Scientist: The target is an ABM domain-containing protein from unclassified Acidobacteriota, possibly a single domain of it: MAATVHVIARWTARSGKEEELKAVLTALVAPSRREIGCYQYDLLLNPADPRDFCFVERWDGEAALQQHAATPHVKAAREQAQPLAEGPADVRTYHIL

The starting design is an 84-residue minibinder: SKEEAKRKLKRLLERIFRGMDIEKARRIARTVIRKAEEEDGSAEEIFEDVLDMLENSEEFREFYDVMKENKEEVVKAIEELKKQ

Computed backbone of the complex, before any changes:
């Protein structure tokens, strides 16, 4: 039985692109939460830095996370975020101890 | 007990999806169980929400018709779990 996968995905907006990136990232939330195997999908903003966004996610094993990465909504967000962010997201996966 | 109701729901979904991808059937079961535990909706509302999720997923669409055909049994299993 696969263990729950925890994900922290950080996105940094290019200066002046904060609102546009926020819109792109926000569009991911509802469709991701409706994926079979998505247990949590929260978009966070650092109140001290308007460029600093973070997803906190929980998935039903690696297979669910891999399917998430292949969805049209993730592919669209990645394409739209490219000119708005300082590089690709910093995505890290964890398991609870 | 809650654990018995979860096992019955899991075995029911494995049975109605017999011959299909067992790991995907188990993911559906875990989703139904989680929603029953965390959401306030009725068993029928939870069933319809999961059915909509299956319909709109390329990965899970093949499960949609079978799930829909077994609504009564699945709703009853969800009801039993929510009673615990």
């Amino acid at each position: 039985m696969a263990a729950t996968v925890h994900v922290i995905a950080r996105w940094t907006a290019r200066s002046g692109k904060e609102e546009e990136l926020k819109a792109v990232l926000t569009a991911l939330v509802a469709p991701s939460r409706r994926e079979i195997g998505c247990y949590q999908y929260d978009l966070l903003l650092n109140p001290a830095d308007p460029r600093d966004f973070c997803f906190v996610e929980r998935w039903d094993g690696e297979a669910a996370l891999q399917q998430h990465a292949a969805t049209p909504h993730v592919k669209a967000a990645r394409e739209q975020a490219q000119p708005l962010a300082e590089g690709p997201a910093d995505v890290r996966t964890y398991h609870i101890l | 007990s809650k654990e018995e109701a979860k096992r019955k729901l899991k075995r029911l979904l494995e049975r109605i999806f017999r011959g299909m991808d067992i790991e995907k059937a188990r993911r559906i079961a875990r989703t139904v169980i989680r929603k029953a535990e965390e959401e306030d909706g009725s068993a029928e509302e939870i069933f319809e929400d999961v059915l909509d999720m299956l319909e709109n997923s390329e990965e899970f669409r093949e499960f949609y018709d079978v799930m829909k055909e077994n609504k009564e049994e699945v709703v009853k299993a969800i009801e039993e779990l929510k009673k615990q």

Where do they meet?

Colleague: The site centres on a target loop containing I36, with helical residues R34 and Q67, strand residue Y39 and loop residue D60 around it. Binder M53, L54 and F60 rest against target I36. Binder R30 forms a salt bridge with target D60, as binder D49 and D52 do with target R34. The binder's own R34 lies against target Y39, and its E59 against target Q67. All structures and binding effects here are computational predictions, with no experimental measurements behind them.

Scientist: What does N56E do, in the binder's third helix?

Colleague: Predicted affinity is higher. Binder N56 has no stable partner on the target, whereas the negatively charged glutamate forms a salt bridge with target R34, which probably explains the gain. Binder R27 also settles against target D60. This mutant becomes the parent, the design that further mutations are built on and compared with.

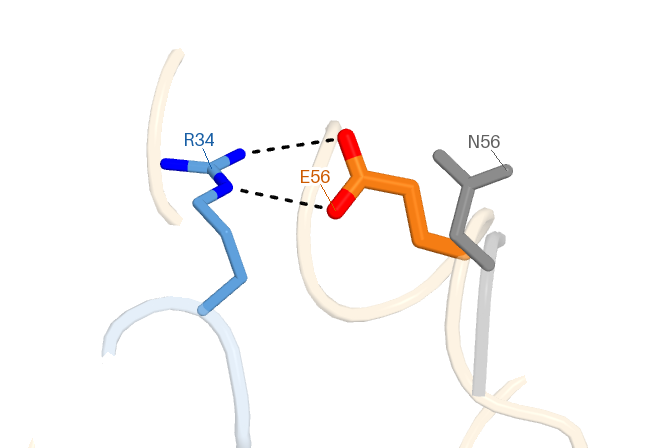
Binder mutation N56E beside target R34, with the old side chain in gray, the new one in orange and the target in blue. Each close-up shows one of several predicted models, with close polar atoms joined by dashes; the description keeps to bonds found in a majority of the models.

Scientist: And R34E, in the binder's second helix?

Colleague: That mutant is predicted to bind more weakly, so the parent stays. Like the arginine, the glutamate lies against target Y39, and it even adds a salt bridge with target R58. The contacts don't explain the loss.

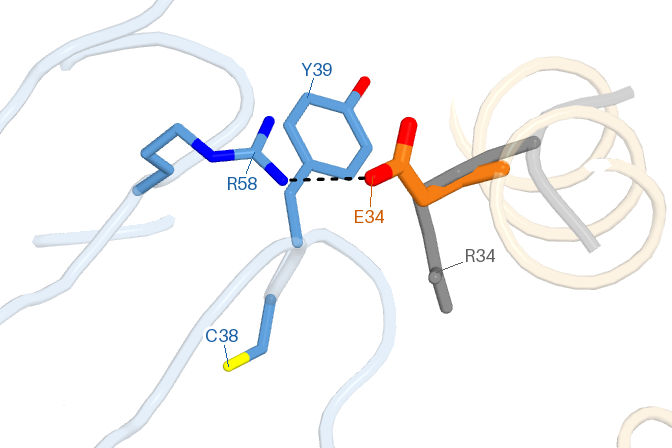
Binder mutation R34E with target C38, Y39 and R58.

Scientist: What about R34N at the same binder position?

Colleague: The predicted effect is positive, and N34 is carried forward. Asparagine keeps the contact with target Y39. A small, neutral polar side chain may suit this spot better than a longer charged one, though no new contact accounts for the difference.

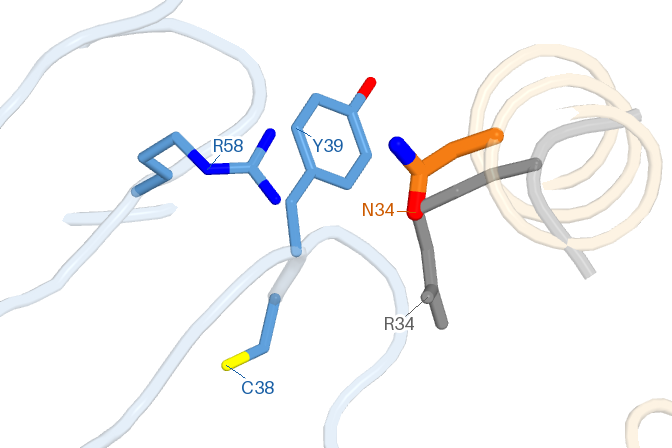
Binder mutation R34N with target C38, Y39 and R58.

Scientist: How does D52L fare, in the third helix?

Colleague: The modelled interaction gets weaker, and D52 stays. The aspartate only grazes target R34 in this parent, and leucine finds no lasting contact. Binder R27 also comes away from target I36, G37 and D60. Removing a negative charge near the target's arginine may shift how the binder sits.

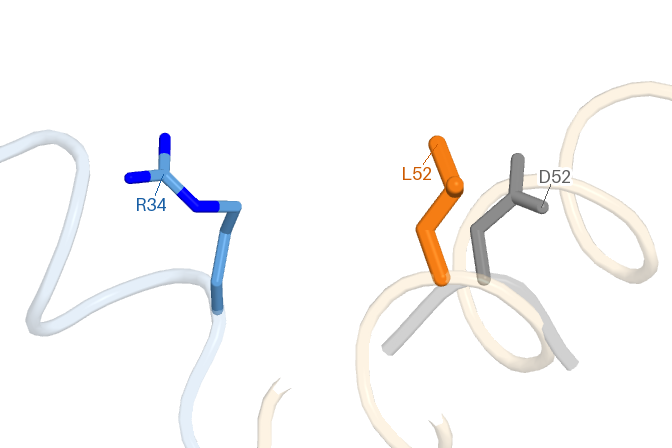
Binder mutation D52L with target R34.

Scientist: Suppose R27E and R30F come together in the second helix?

Colleague: Predicted affinity is far lower, and neither is kept. In the parent, binder R27 lies across target I36, G37, D60, A63 and A64 and hydrogen-bonds to target Q67, while binder R30 pairs with target D60. The mutant cannot be placed reliably on the target. Losing both positive charges near an aspartate is a plausible cause, but the mutations' effects can't be separated.

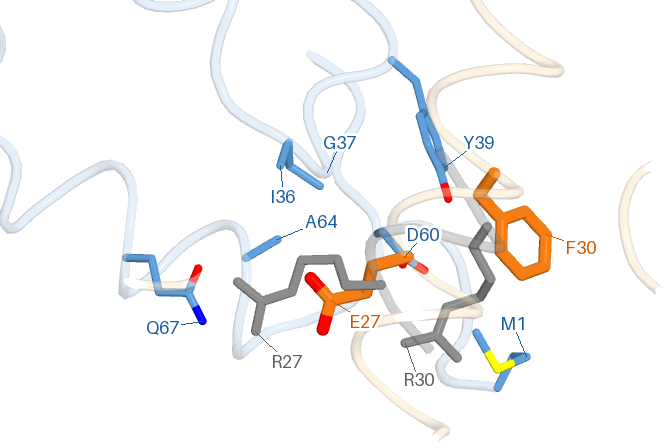
Binder mutations R27E and R30F with target residues including I36, D60 and Q67.

Scientist: What about N34K with F60R, which lies in the loop after the binder's third helix?

Colleague: This is expected to be a much weaker binder, so the parent stands. Binder N34 and F60 ordinarily meet target Y39 and I36, respectively, but the mutant's position is too uncertain to assign contacts. A charged arginine may be a poor neighbour for the hydrophobic isoleucine, although the lysine could also be responsible.

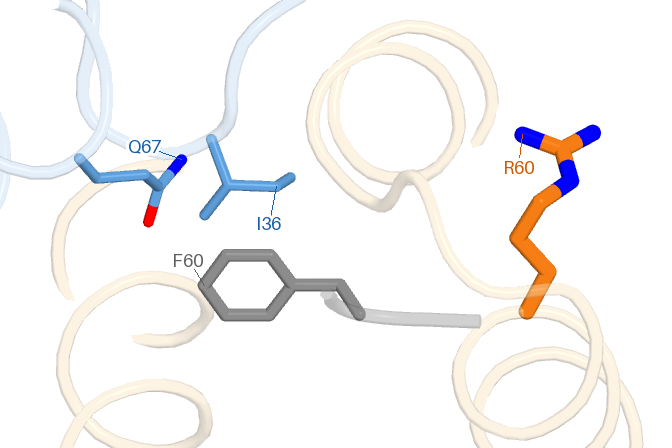
Binder mutation F60R, overlaid on the parent's pose, with target I36 and Q67.

Scientist: And D52L paired with F60I?

Colleague: The predicted effect is strongly negative, and both are dropped. Isoleucine still touches target I36, as the phenylalanine does, while leucine gives up the light contact with target R34. Binder I28 and T31 reach target I36, but binder R27 leaves target D60 and A64, and binder D49 loses its salt bridge with target R34. Since D52L alone costs less, losing the aromatic ring probably adds to the damage.

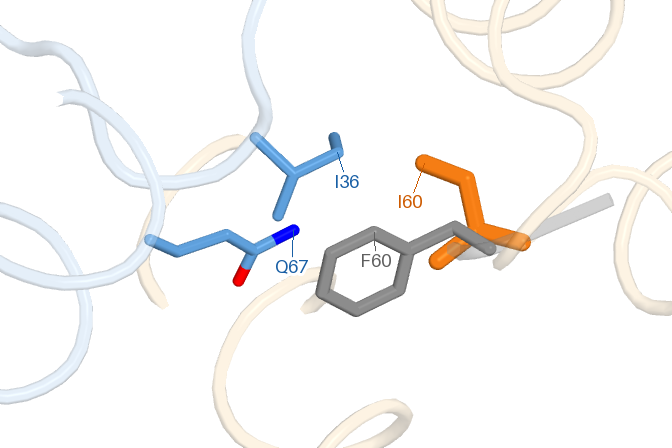
Binder mutation F60I with target I36 and Q67.

Scientist: What happens with M53S, in the third helix?

Colleague: It is predicted to bind much more weakly and is set aside. Serine retains methionine's contacts with target R34 and I36 and adds a hydrogen bond to that arginine's backbone, while binder T31 meets target I36. However, binder R27 separates from target D60 and A64, and the bridge from binder D49 to target R34 breaks. Those losses may outweigh the local gain.

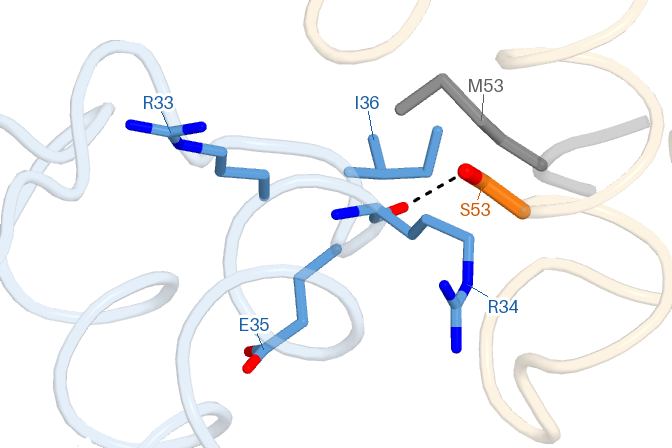
Binder mutation M53S with target R33, R34, E35 and I36.

Scientist: And M53G, together with E72D in the fourth helix?

Colleague: The modelled interaction gets stronger, and both enter the parent. Glycine loses methionine's contact with target I36 and only brushes target R34, while neither acid at binder position 72 steadily touches the target. Binder T31 now meets target I36, and binder K35 hydrogen-bonds to the backbone of target R33, although binder R27 loosens from target I36, G37 and D60. Removing the side chain may let the helices settle differently, but neither mutation can be credited alone.

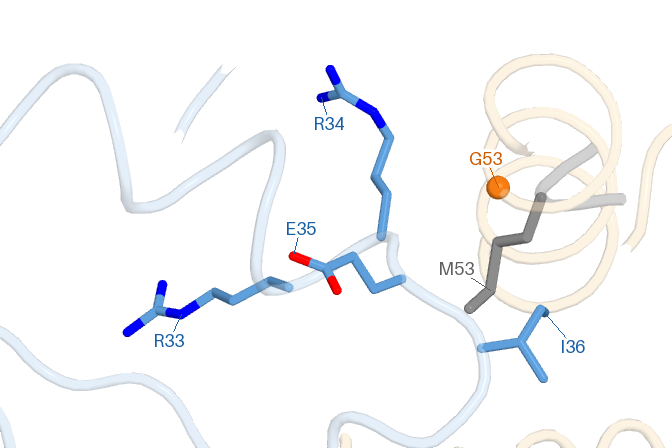
Binder mutation M53G with target R33, R34, E35 and I36.

Scientist: What do the charge reversals R30E and E56R do together?

Colleague: Predicted affinity is much lower, so the parent is unchanged. Both original salt bridges vanish: binder E30 leaves target D60 and just skims target Y39, and binder R56 puts a positive charge beside target R34. Binder T31 also loses target I36. New links from binder D52 to target R34 and from binder K35 to the backbone of target C38 apparently cannot offset the mismatched charges.

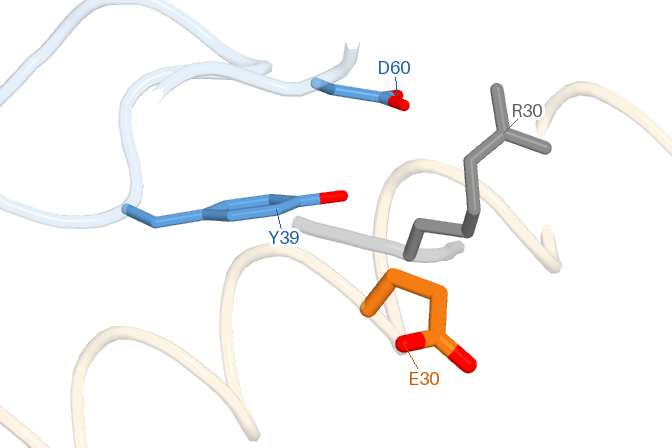
Binder mutation R30E with target Y39 and D60.

Scientist: How about R30Q alone?

Colleague: The mutant is expected to be a far weaker binder, and R30 stays. Glutamine lies against target Y39 instead of pairing with target D60, and binder N34 gains a hydrogen bond to that tyrosine's backbone. As a single mutation, this suggests that the arginine's charge and reach toward target D60 matter greatly.

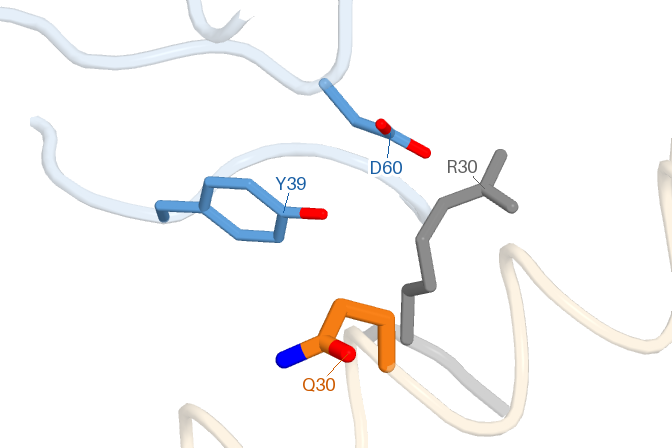
Binder mutation R30Q with target Y39 and D60.

Scientist: What does G53A do?

Colleague: The modelled interaction gets much weaker, so glycine remains. Where glycine brushes target R34, alanine meets target I36, and binder E56 loses its salt bridge with target R34. Even a methyl group may disturb this parent's fit. Size alone is no rule here, though, because serine fares worse than the larger methionine in the earlier parent.

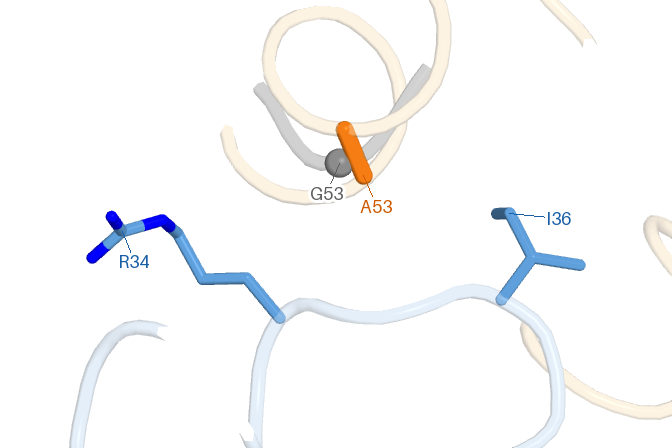
Binder mutation G53A with target R34 and I36.

Scientist: And E59D, in the binder's loop?

Colleague: Predicted affinity is essentially unchanged, and the parent keeps E59. Glutamate rests against target Q67, whereas the shorter aspartate hydrogen-bonds to it, and binder R27 regains contact with target I36 and G37. Either acid seems acceptable.

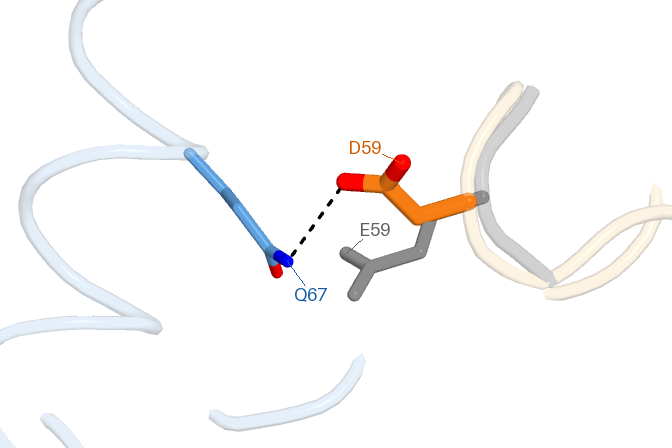
Binder mutation E59D with target Q67.

Scientist: How does E56Y compare with the parent?

Colleague: Its predicted effect is negative, so E56 is retained. Tyrosine has no stable target contact to replace the glutamate's salt bridge with target R34. Binder D52 moves against that arginine, but this seems too little to make up for the charge pair.

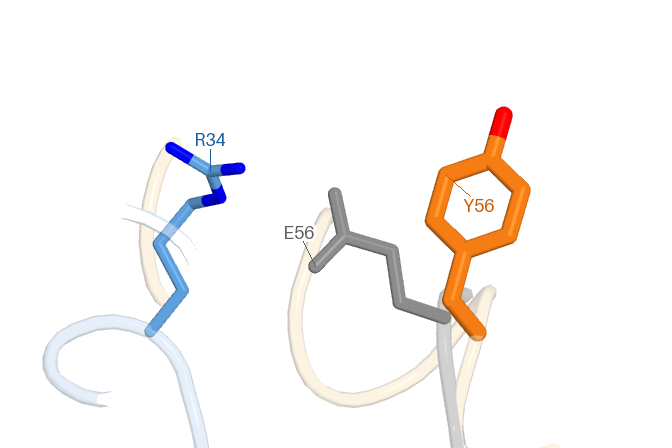
Binder mutation E56Y with target R34.

Scientist: What about K35H, in the second helix?

Colleague: It is predicted to bind about as tightly, and the parent stays. Lysine's hydrogen bond to the backbone of target R33 gives way to faint histidine contacts with target R33 and C38. That bond alone may contribute little.

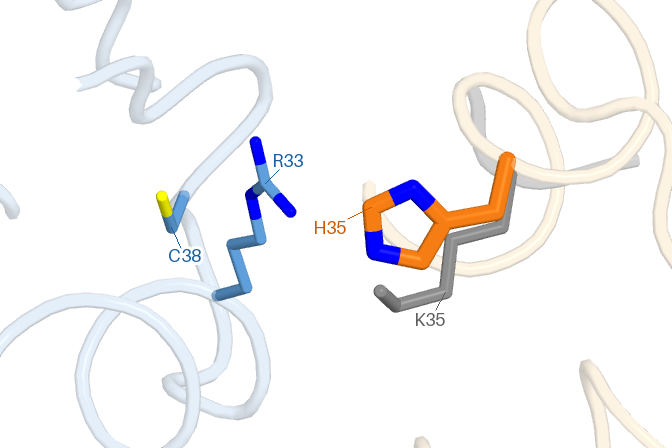
Binder mutation K35H with target R33 and C38.

Scientist: And I28H with N34D, in the same helix?

Colleague: Predicted affinity is far lower, and neither carries forward. In the parent, binder I28 lightly touches target I36 and binder N34 lies against target Y39. The mutant has no dependable binding arrangement to inspect. An acid at binder position 34 may be unfavorable, as with R34E, but replacing the hydrophobic isoleucine could matter too.

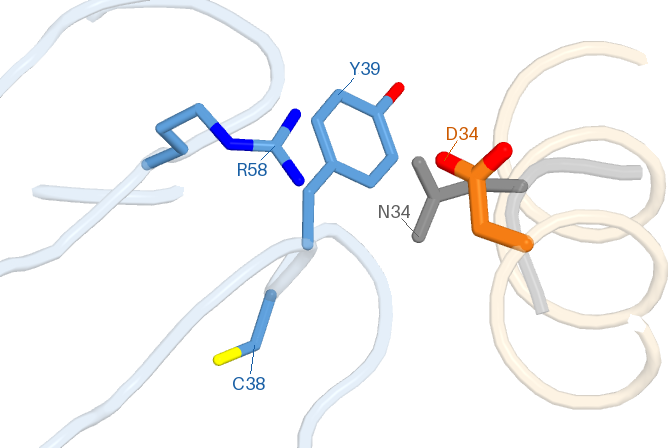
Binder mutation N34D with target C38, Y39 and R58.

Scientist: What happens with R27M and K35R?

Colleague: This mutant is predicted to bind more tightly and becomes the parent. Binder R27 only skims target I36, D60, A64 and Q67, whereas methionine nestles against target I36, G37, D60 and A64. Binder R35 keeps lysine's hydrogen bond to the backbone of target R33, adds one to the backbone of target E35, and leans on target R34. A flexible hydrophobic chain plausibly suits the largely nonpolar patch, and arginine can donate hydrogen bonds in several directions, but their separate shares are unknown.

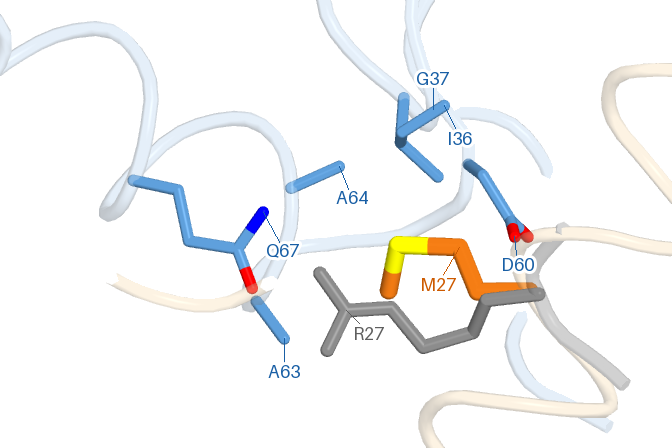
Binder mutation R27M with target I36, G37, D60, A63, A64 and Q67.

Scientist: Which design comes out best overall?

Colleague: That one, which is expected to be a much stronger binder than the start and has a confidently predicted interface. It carries R27M, R34N, K35R, M53G, N56E and E72D, giving this sequence: SKEEAKRKLKRLLERIFRGMDIEKARMIARTVINRAEEEDGSAEEIFEDVLDGLEESEEFREFYDVMKENKDEVVKAIEELKKQ

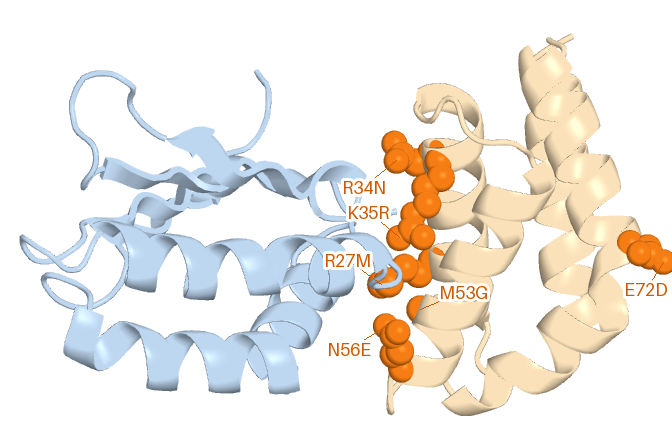
The whole final complex, with the target in pale blue, the binder in pale orange and the side chains that differ from the start as orange spheres.

Scientist: So what does this target want from a binder?

Colleague: The predictions favor close packing around target I36, with complementary charges nearby. Binder M27, T31, L54 and F60 surround that isoleucine, and the threonine also hydrogen-bonds to the backbone of target G37. The best-supported charge pairs are binder R30 with target D60 and binder E56 with target R34. Binder E38 also pairs with target R58, though no mutant tests it.

Elsewhere on the binder, they favor neutral asparagine at 34 against target Y39, aspartate over leucine at 52, and either acid at 59 beside target Q67. Methionine at 27, a backbone-binding arginine at 35 and glycine at 53 belong to the favored design, although each arrives with a second mutation.

The predictions argue against removing or reversing the charges at binder positions 30 and 56, placing an acid at 34, using serine or alanine at 53, and probably giving up the aromatic ring at 60. An added salt bridge or hydrogen bond can accompany lower predicted affinity, so each needs judging alongside what happens across the rest of the interface.